Student: The target is a bacterial four helix bundle protein.

Target sequence: MYKTFNQMPIWKQAMNISMKVFKLSDKLPRKEDYGLTSQVRRSANSIGANIAEGFGRKHLKDKKNFYIFARGSVNETIHHLIYGVNIGYFNEDTVDKLIQEIKCLIYEINKVVKTLENWKPKI

Starting minibinder: SDDLLKDIEDALDEAAKLLKDMKKSDDPDEVDEVEFQFFMMLFEFLNLVKDFTGDPDEAEALMADIENKDPKEIFKAMKKFEKKLKKKKQ

Modelled complex:
């Protein structure tokens, strides 16, 4: 049984992605401090924040909704990464590798959402 | 490999405890939390199986087999699969 959200492997996956996004965006020029740097760091960090919020919720419906929000933040992060490649800030191969890790996380999030969505009451 | 098999056994032991706790509580909120934790242990078990066998298809087949089962039947399938893994190692 996980006593805290930071013990969950799915949260650790999200945190690892956030750390990689931080390192990647740390190379951006200062003119992006309130643009792409801020936007991609916020969306990446929101993945784990939503998983942590769901952990604190009592009802399975609420837990599910926060995993759906986490999935939304994953897609926004992918958008910012692709945008950064297209305008010449990010190395394409580096982003492709990170997107492969993000796809693994989407798969895990989708398993949680599907299971909670299809779960029938015990009674 | 032995470490992974131990981790698989530990996940099963936690799932067994959670299954027992589901039966104890009359509080719907407590039951919801225990059910959530059981499914988290299931997903950990599947990932450990994938790491142990090096074959994602076995873990996916197990997930498909249990998709519409209740936690008691899911736990039985997990135990049956663990026994199968131990025989292959022998």
């Amino acid at each position: 049984m996980y006593k805290t959200f930071n013990q969950m492997p799915i949260w650790k996956q999200a945190m690892n992605i956030s750390m990689k996004v931080f390192k990647l965006s740390d190379k951006l020029p200062r003119k992006e401090d309130y643009g792409l740097t801020s936007q991609v760091r916020r969306s990446a960090n929101s993945i784990g924040a939503n998983i942590a919020e769901g952990f604190g919720r009592k009802h399975l419906k609420d837990k599910k909704n926060f995993y759906i929000f986490a999935r939304g933040s994953v897609n926004e992060t992918i958008h910012h990464l692709i945008y950064g490649v297209n305008i010449g800030y990010f190395n394409e191969d580096t982003v492709d590798k990170l997107i492969q890790e993000i796809k693994c996380l989407i798969y895990e999030i989708n398993k949680v959402v599907k299971t909670l969505e299809n779960w029938k009451p015990k009674i | 490999s032995d470490d992974l098999l131990k981790d698989i056994e530990d996940a099963l032991d936690e799932a067994a405890k959670l299954l027992k706790d589901m039966k104890k509580s009359d509080d719907p909120d407590e039951v919801d939390e225990v059910e959530f934790q059981f499914f988290m242990m299931l997903f950990e078990f599947l990932n450990l199986v994938k790491d142990f066998t090096g074959d994602p298809d076995e873990a996916e087949a197990l997930m498909a087999d249990i998709e519409n089962k209740d936690p008691k039947e899911i736990f039985k399938a997990m135990k049956k699969f663990e026994k199968k893994l131990k025989k292959k190692k022998q």

Tutor: All the structures and binding effects we discuss are computed, not measured.

Student: I only have budget for mutants that improve binding. Does E44→R in the binder qualify?

Tutor: It qualifies; predicted binding goes up. In the binder's second helix, E44 hydrogen-bonds to target Y2, whereas arginine only grazes it. Binder F36 also gains contact with target L60. Those changes hardly explain the gain, though a positive charge may suit this spot better. This mutant becomes the parent, the design that further substitutions build on.

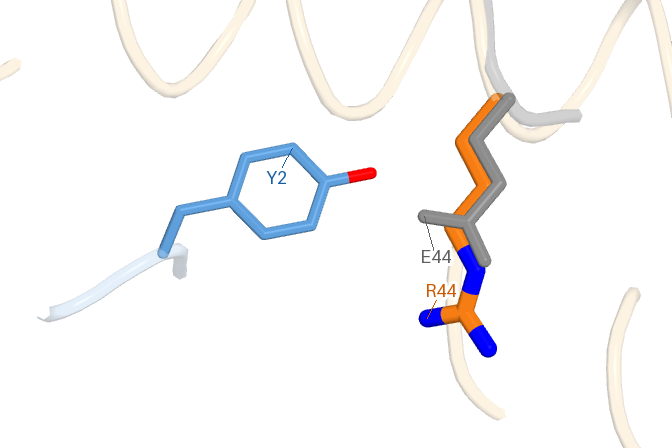
E44→R beside target Y2, with the old side chain gray, the new one orange and the target blue. Each close-up shows one of several predicted models, with close polar atoms joined by dashes; only those that persist from model to model count as bonds in the text.

Student: Does F36→Q/Q37→N/N47→Y/M63→F outperform the parent at binding?

Tutor: No, it is predicted to underperform badly, and it has no reliable placement on the target. In the parent, binder F36 nestles among target M8, L60, K63, Y67 and L116, while binder Q37 and N47 hydrogen-bond to the target's Y2 backbone and E108, respectively. Losing the ring and shortening Q37 could undo that fit, but no single substitution can be blamed.

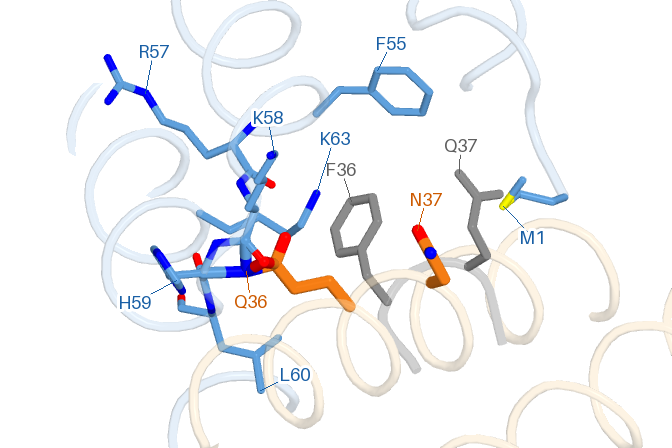
F36→Q/Q37→N with target residues including M1, F55, L60 and K63.

Student: Verdict on E14→D/F36→H?

Tutor: Neutral in the predictions, so the parent stays. D14, in the binder's first helix, keeps the hydrogen bond to the backbone of target M1. H36 gives up much of phenylalanine's packing, but still meets target K63 and hydrogen-bonds to target Y67. That bond and new packing by binder F39, M40 and M41 may compensate.

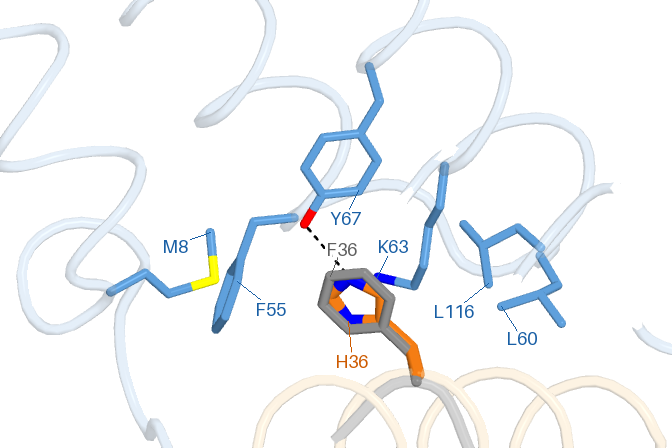
F36→H among target M8, F55, L60, K63, Y67 and L116.

Student: Does Q37→V/F39→Q qualify for my budget?

Tutor: It doesn't; predicted binding drops sharply, and no dependable complex emerges. Valine cannot make the side-chain hydrogen bond from binder Q37 to the backbone of target Y2. Glutamine is also a polar replacement for binder F39, which lies against target T115 and W119. Either loss could matter.

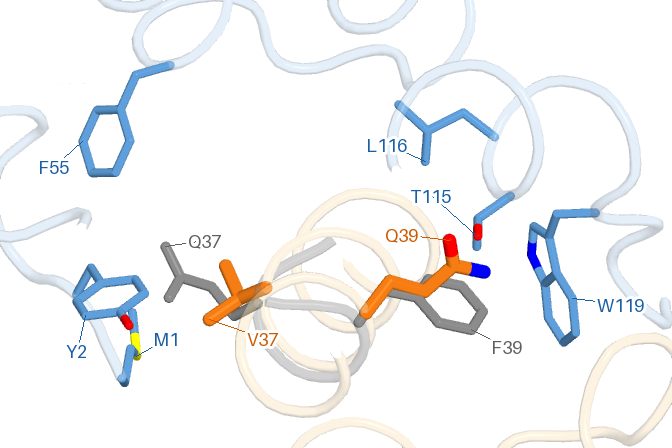
Q37→V/F39→Q laid onto the parent's pose, near target M1, Y2, T115 and W119.

Student: Does D32→T/F36→Q/Q37→I/F39→H outperform the parent?

Tutor: No, it is predicted to do far worse, and it docks differently. Binder residue 32 leaves target H59 and L60 for V112, T115 and L116. Binder residue 36 moves to target P9, I10 and V112, and residue 39 to target Y107, E108 and K111. The original side chains probably help set the second helix's position together.

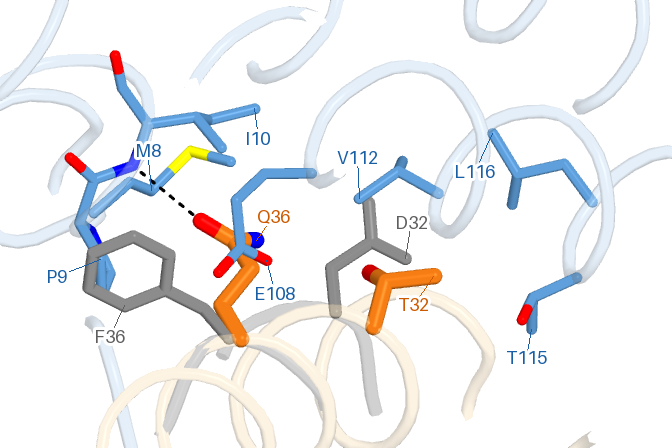
F36→Q/D32→T near target P9, I10, V112 and L116, with the parent laid onto the new pose.

Student: Verdict on D32→F/Q37→G/F39→L/E60→M?

Tutor: Strongly detrimental to predicted binding, and where the mutant sits is uncertain. The parent's D32, Q37 and E60 hydrogen-bond to the target's L60 backbone, Y2 backbone and Y107, respectively, and none of their replacements has a side chain suited to that job. Glycine may also loosen the second helix, while leucine at 39 offers target W119 a smaller surface. These effects can't be separated here.

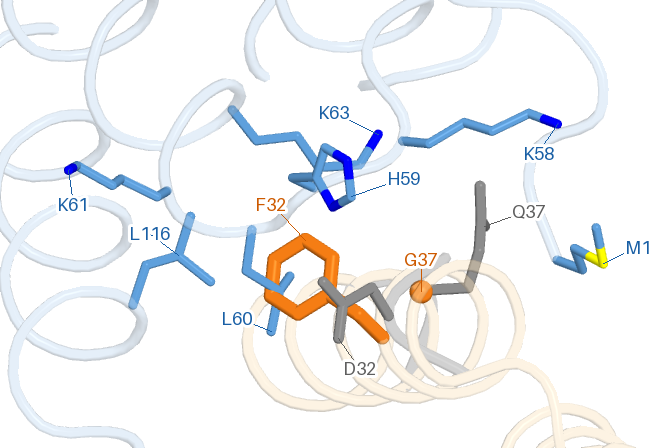
D32→F/Q37→G laid onto the parent's pose, near target M1, H59, L60 and K63.

Student: Does L18→I/D70→I earn a place in my budget?

Tutor: It doesn't; predicted binding falls steeply, with no trustworthy bound arrangement. In the parent, L18 in the first helix rests against target M1, and D70 in a loop just brushes target W119. Such modest contacts don't explain so large a loss. Isoleucine branches close to the backbone, so it might disturb the binder's own shape at either site.

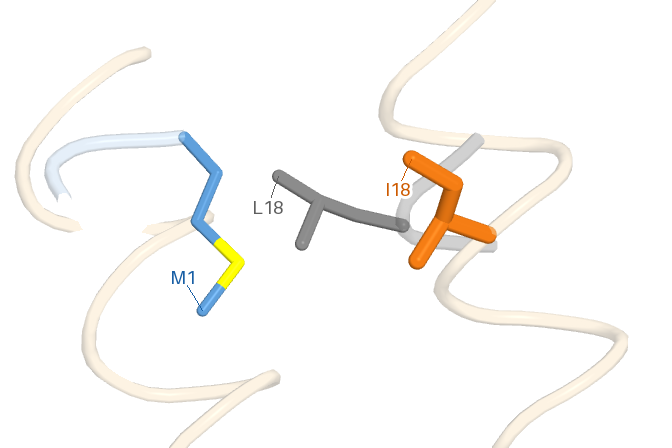
L18→I laid onto the parent's pose, beside target M1.

Student: Does D32→E/F39→I outperform the parent?

Tutor: Yes, it is predicted to outperform, and both substitutions carry forward. Binder E32 keeps the packing against target H59 and L60 and the hydrogen bond to the L60 backbone, and binder I39 still covers target T115 and W119. Binder F38 and I74 now reach that tryptophan too, although some contacts with target M1, H59 and L116 disappear elsewhere. A longer acid and a smaller hydrophobic side chain may let the helix settle better, but neither can take the credit alone.

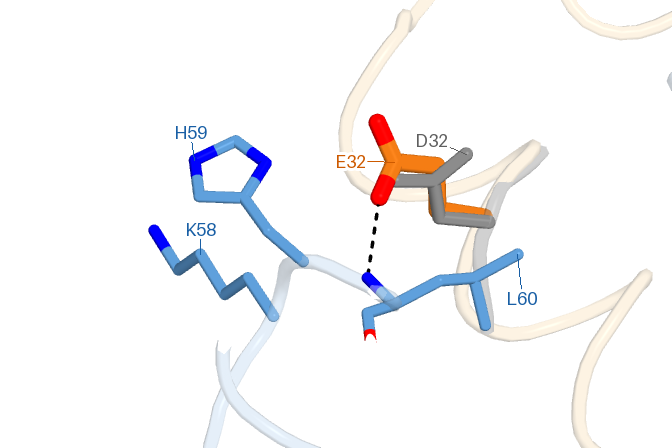
D32→E beside target K58, H59 and L60.

Student: Verdict on M41→H/F43→A?

Tutor: Beneficial for computed binding, so this is the new parent. Both sites are in the binder's second helix. H41 lies against target Y2 as methionine does, and A43 keeps target K111 and V112 but no longer reaches T115. Elsewhere, binder L18 regains target M1, binder E32 hydrogen-bonds to target H59, and binder I39 meets target L116. The losses include a salt bridge from binder E67 to target K114. Removing a bulky ring may let neighbouring residues fit more closely, though the histidine could contribute as well.

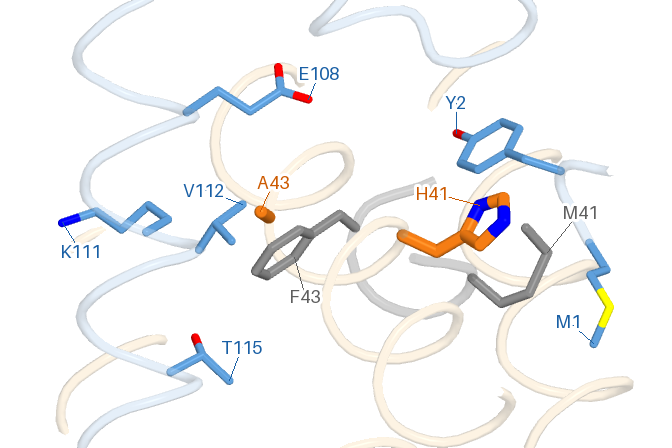
F43→A/M41→H with target Y2, K111, V112 and T115.

Student: Does N47→T/K50→V qualify for my budget?

Tutor: It doesn't; predicted binding is flat. Farther along the binder's second helix, T47 stays against target Y107 and E108 but lacks asparagine's hydrogen bonds to E108 and the C104 backbone. V50 touches target Y107, as the lysine does. The preserved packing may matter more here than those bonds or the lysine's charge.

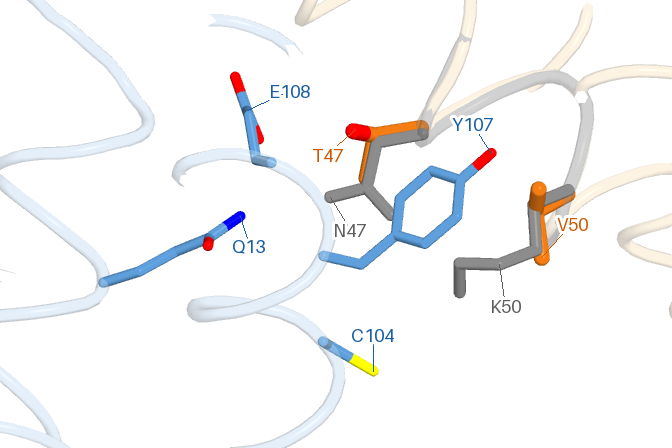
N47→T/K50→V near target Q13, C104, Y107 and E108.

Student: Does V34→T/I39→L/H41→Y/R44→K outperform the parent?

Tutor: No, it underperforms by a wide margin in the predictions. In this parent, binder R44 lies against target P9 and E108 and forms a salt bridge with E108. Lysine keeps the charge but loses those contacts, so arginine's reach and shape may matter. Binder L39 also lacks isoleucine's contact with target V112. Binder Y41 adds a hydrogen bond to the target's M1 backbone, and T34 makes no lasting contact. The losses at 39 and 44 are plausible causes, but neither is isolated.

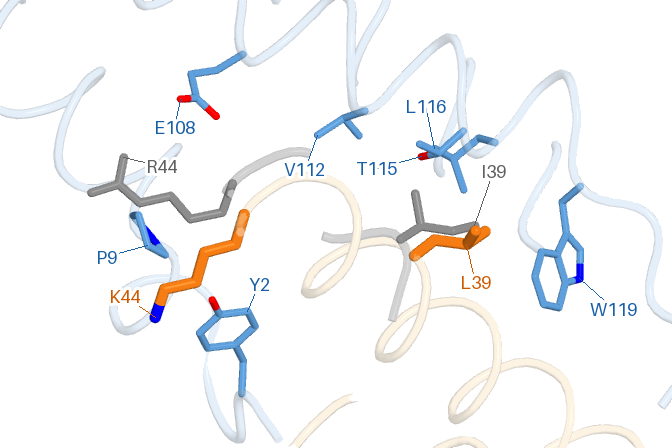
I39→L/R44→K with target Y2, P9, E108, V112 and W119.

Student: Verdict on K23→L/I74→L?

Tutor: Detrimental to predicted binding. K23, in the binder's first helix, leans on I123 at the target's C terminus, and leucine doesn't maintain that contact. Position 74, in the binder's fourth helix, only skims target W119 with either side chain. Lysine's length may help it reach the target's tail, though a change in the binder's internal packing is also possible.

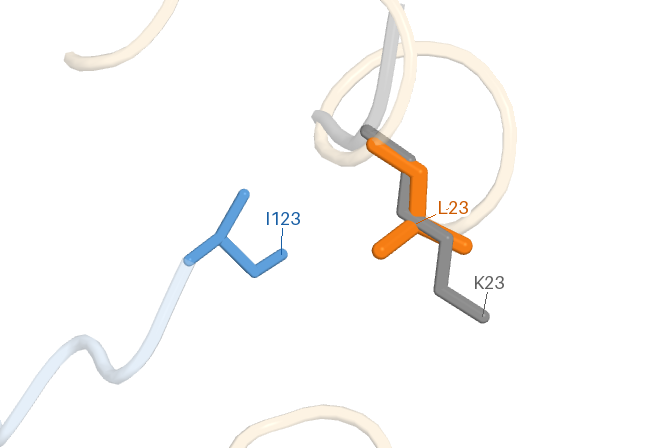
K23→L near target I123.

Student: Is F52→L one for my budget?

Tutor: It isn't; modelled binding stays about level. Neither side chain at this position in the binder's second helix has a persistent contact with the target. Exchanging one hydrophobic residue for another away from the interface appears to be tolerated here.

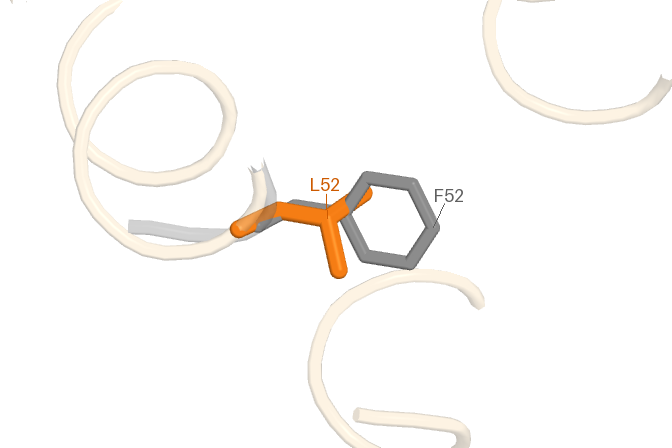
F52→L, with no target residue close enough to be drawn.

Student: Does L18→Y outperform the parent?

Tutor: No, it is predicted to underperform. Tyrosine still rests on target M1, but binder E14 loses its hydrogen bond to the M1 backbone, and binder E35 loses contact with target P121. New packing by binder M22, F36 and M40 apparently doesn't make up for that. The larger ring may shift how the first helix meets the target's N terminus.

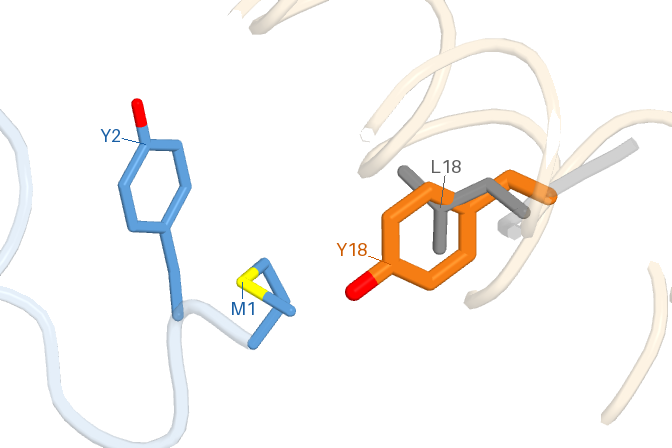
L18→Y beside target M1 and Y2.

Student: Verdict on D29→E/E33→D/N47→Y/M63→L?

Tutor: Detrimental, by the predictions. Binder E29 preserves the salt bridge to target K58, but shortening binder E33 to aspartate breaks the one to target K63. Binder Y47 covers target C104, Y107 and E108 without asparagine's hydrogen bonds, and L63, in the binder's third helix, loses methionine's contact with target T115. The broken salt bridge is a reasonable suspect, since an acid has to reach its partner, but the other substitutions may share the blame.

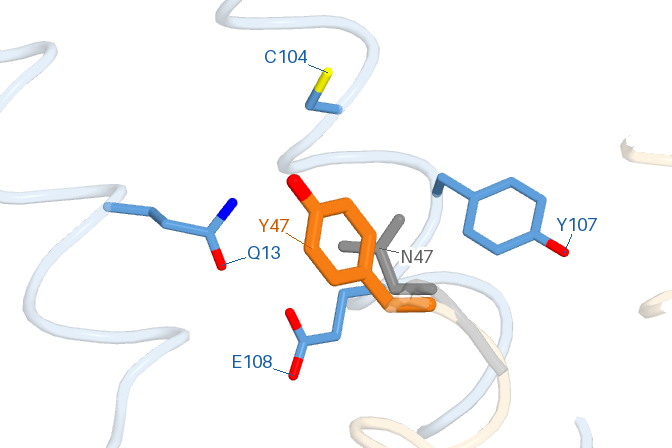
N47→Y near target Q13, C104, Y107 and E108.

Student: Does N47→T on its own qualify for my budget?

Tutor: It doesn't; computed binding is essentially unchanged. Threonine again keeps the packing against target Y107 and E108 and drops both hydrogen bonds. Those bonds seem dispensable, or else they are offset by new ones from binder E35 and N68 to the target's tail.

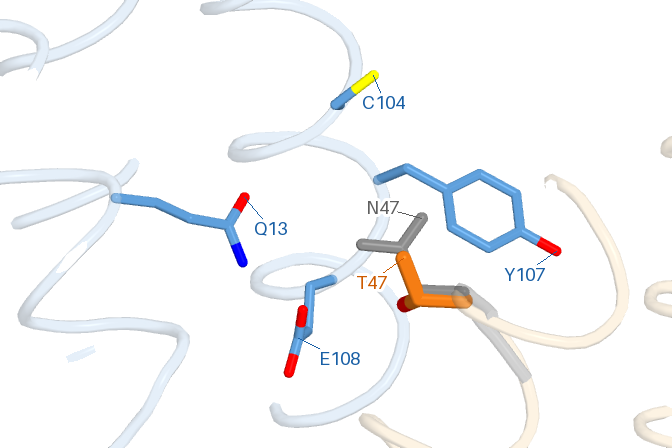
N47→T beside target Q13, C104, Y107 and E108.

Student: Does E60→M outperform the parent?

Tutor: No, its predicted binding is far weaker. From the binder's third helix, E60 hydrogen-bonds to target Y107 and forms a salt bridge with target K111. Methionine is similar in length but uncharged, and merely grazes K111. Binder E35, M40 and A43 lose some packing too, although M40 gains target Y2. As this is a lone substitution, it is good evidence that the carboxylate helps anchor the modelled complex.

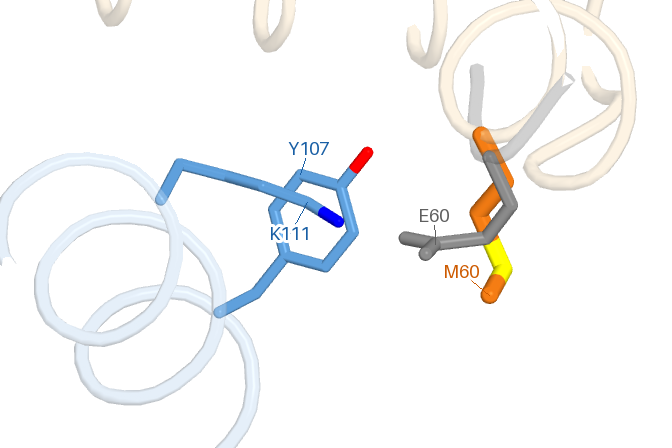
E60→M beside target Y107 and K111.

Student: Verdict on V34→L/E35→D/N47→T/M63→F?

Tutor: Beneficial for predicted binding, and all four substitutions are kept. Binder D35 retains the hydrogen bond and packing with target W119 but lets go of P121. Binder T47 hydrogen-bonds to target E108 this time. Binder F63 lies against target K111 and K114, without methionine's T115 contact, and binder L34, like valine, only brushes target M1. The clearest gain is at target K122, which forms hydrogen bonds with the backbones of binder M22 and S25 and a salt bridge with binder D26. That hold on the tail may explain the improvement. N47→T is neutral alone, so the benefit probably needs at least one of the others.

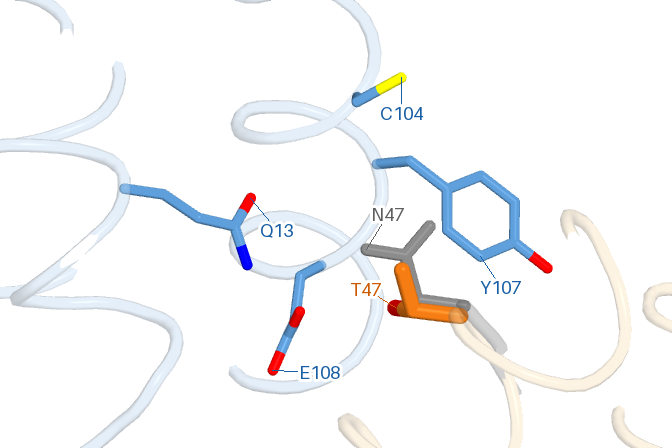
N47→T in the combined mutant, with target Q13, C104, Y107 and E108.

Student: Which design is the best overall?

Tutor: This last one, which is predicted to bind far better than the starting minibinder and has a confidently modelled interface. It carries D32→E/V34→L/E35→D/F39→I/M41→H/F43→A/E44→R/N47→T/M63→F.

Final sequence: SDDLLKDIEDALDEAAKLLKDMKKSDDPDEVEELDFQFIMHLARFLTLVKDFTGDPDEAEALFADIENKDPKEIFKAMKKFEKKLKKKKQ

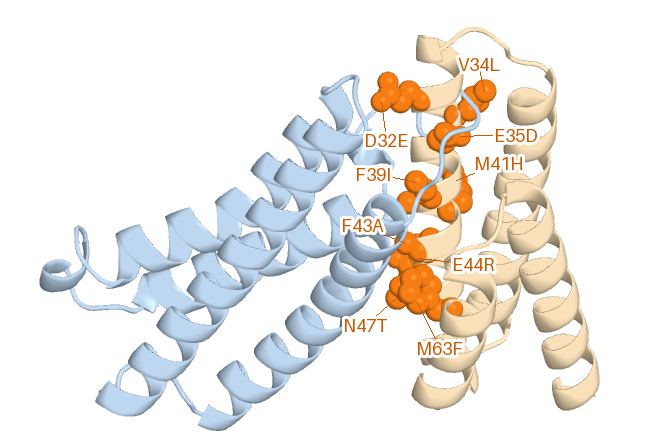
The whole final complex, with the target pale blue, the binder pale orange and the side chains that differ from the start as orange spheres.

Student: So what does this target want from a binder?

Tutor: The predictions favor a second helix with a hydrophobic middle. Binder F36 meets target F55, K63 and Y67, binder I39 meets target T115, L116 and W119, and binder M40 meets target Y2, I10, Y67 and V112. Histidine appears tolerable at 36, and alanine is enough at 43.

Around that middle, they favor charged side chains that reach their partners. The best-supported is binder E60, facing target Y107 and K111. Arginine at 44 helps on its own and ends up paired with target E108, while the binder's acids at 26, 29, 32 and 33 engage target K122, K58, H59 and K63, respectively. Binder E14, L18 and Q37 hold the target's N terminus, and binder position 47 accepts asparagine or threonine.

The predictions argue against removing the acid at 60 or putting tyrosine at 18. With less certainty, because these substitutions come in combinations, they also disfavor replacing Q37 or K23, shortening E33, and using glutamine at 36, a polar side chain at 39, lysine at 44 or tyrosine at 47.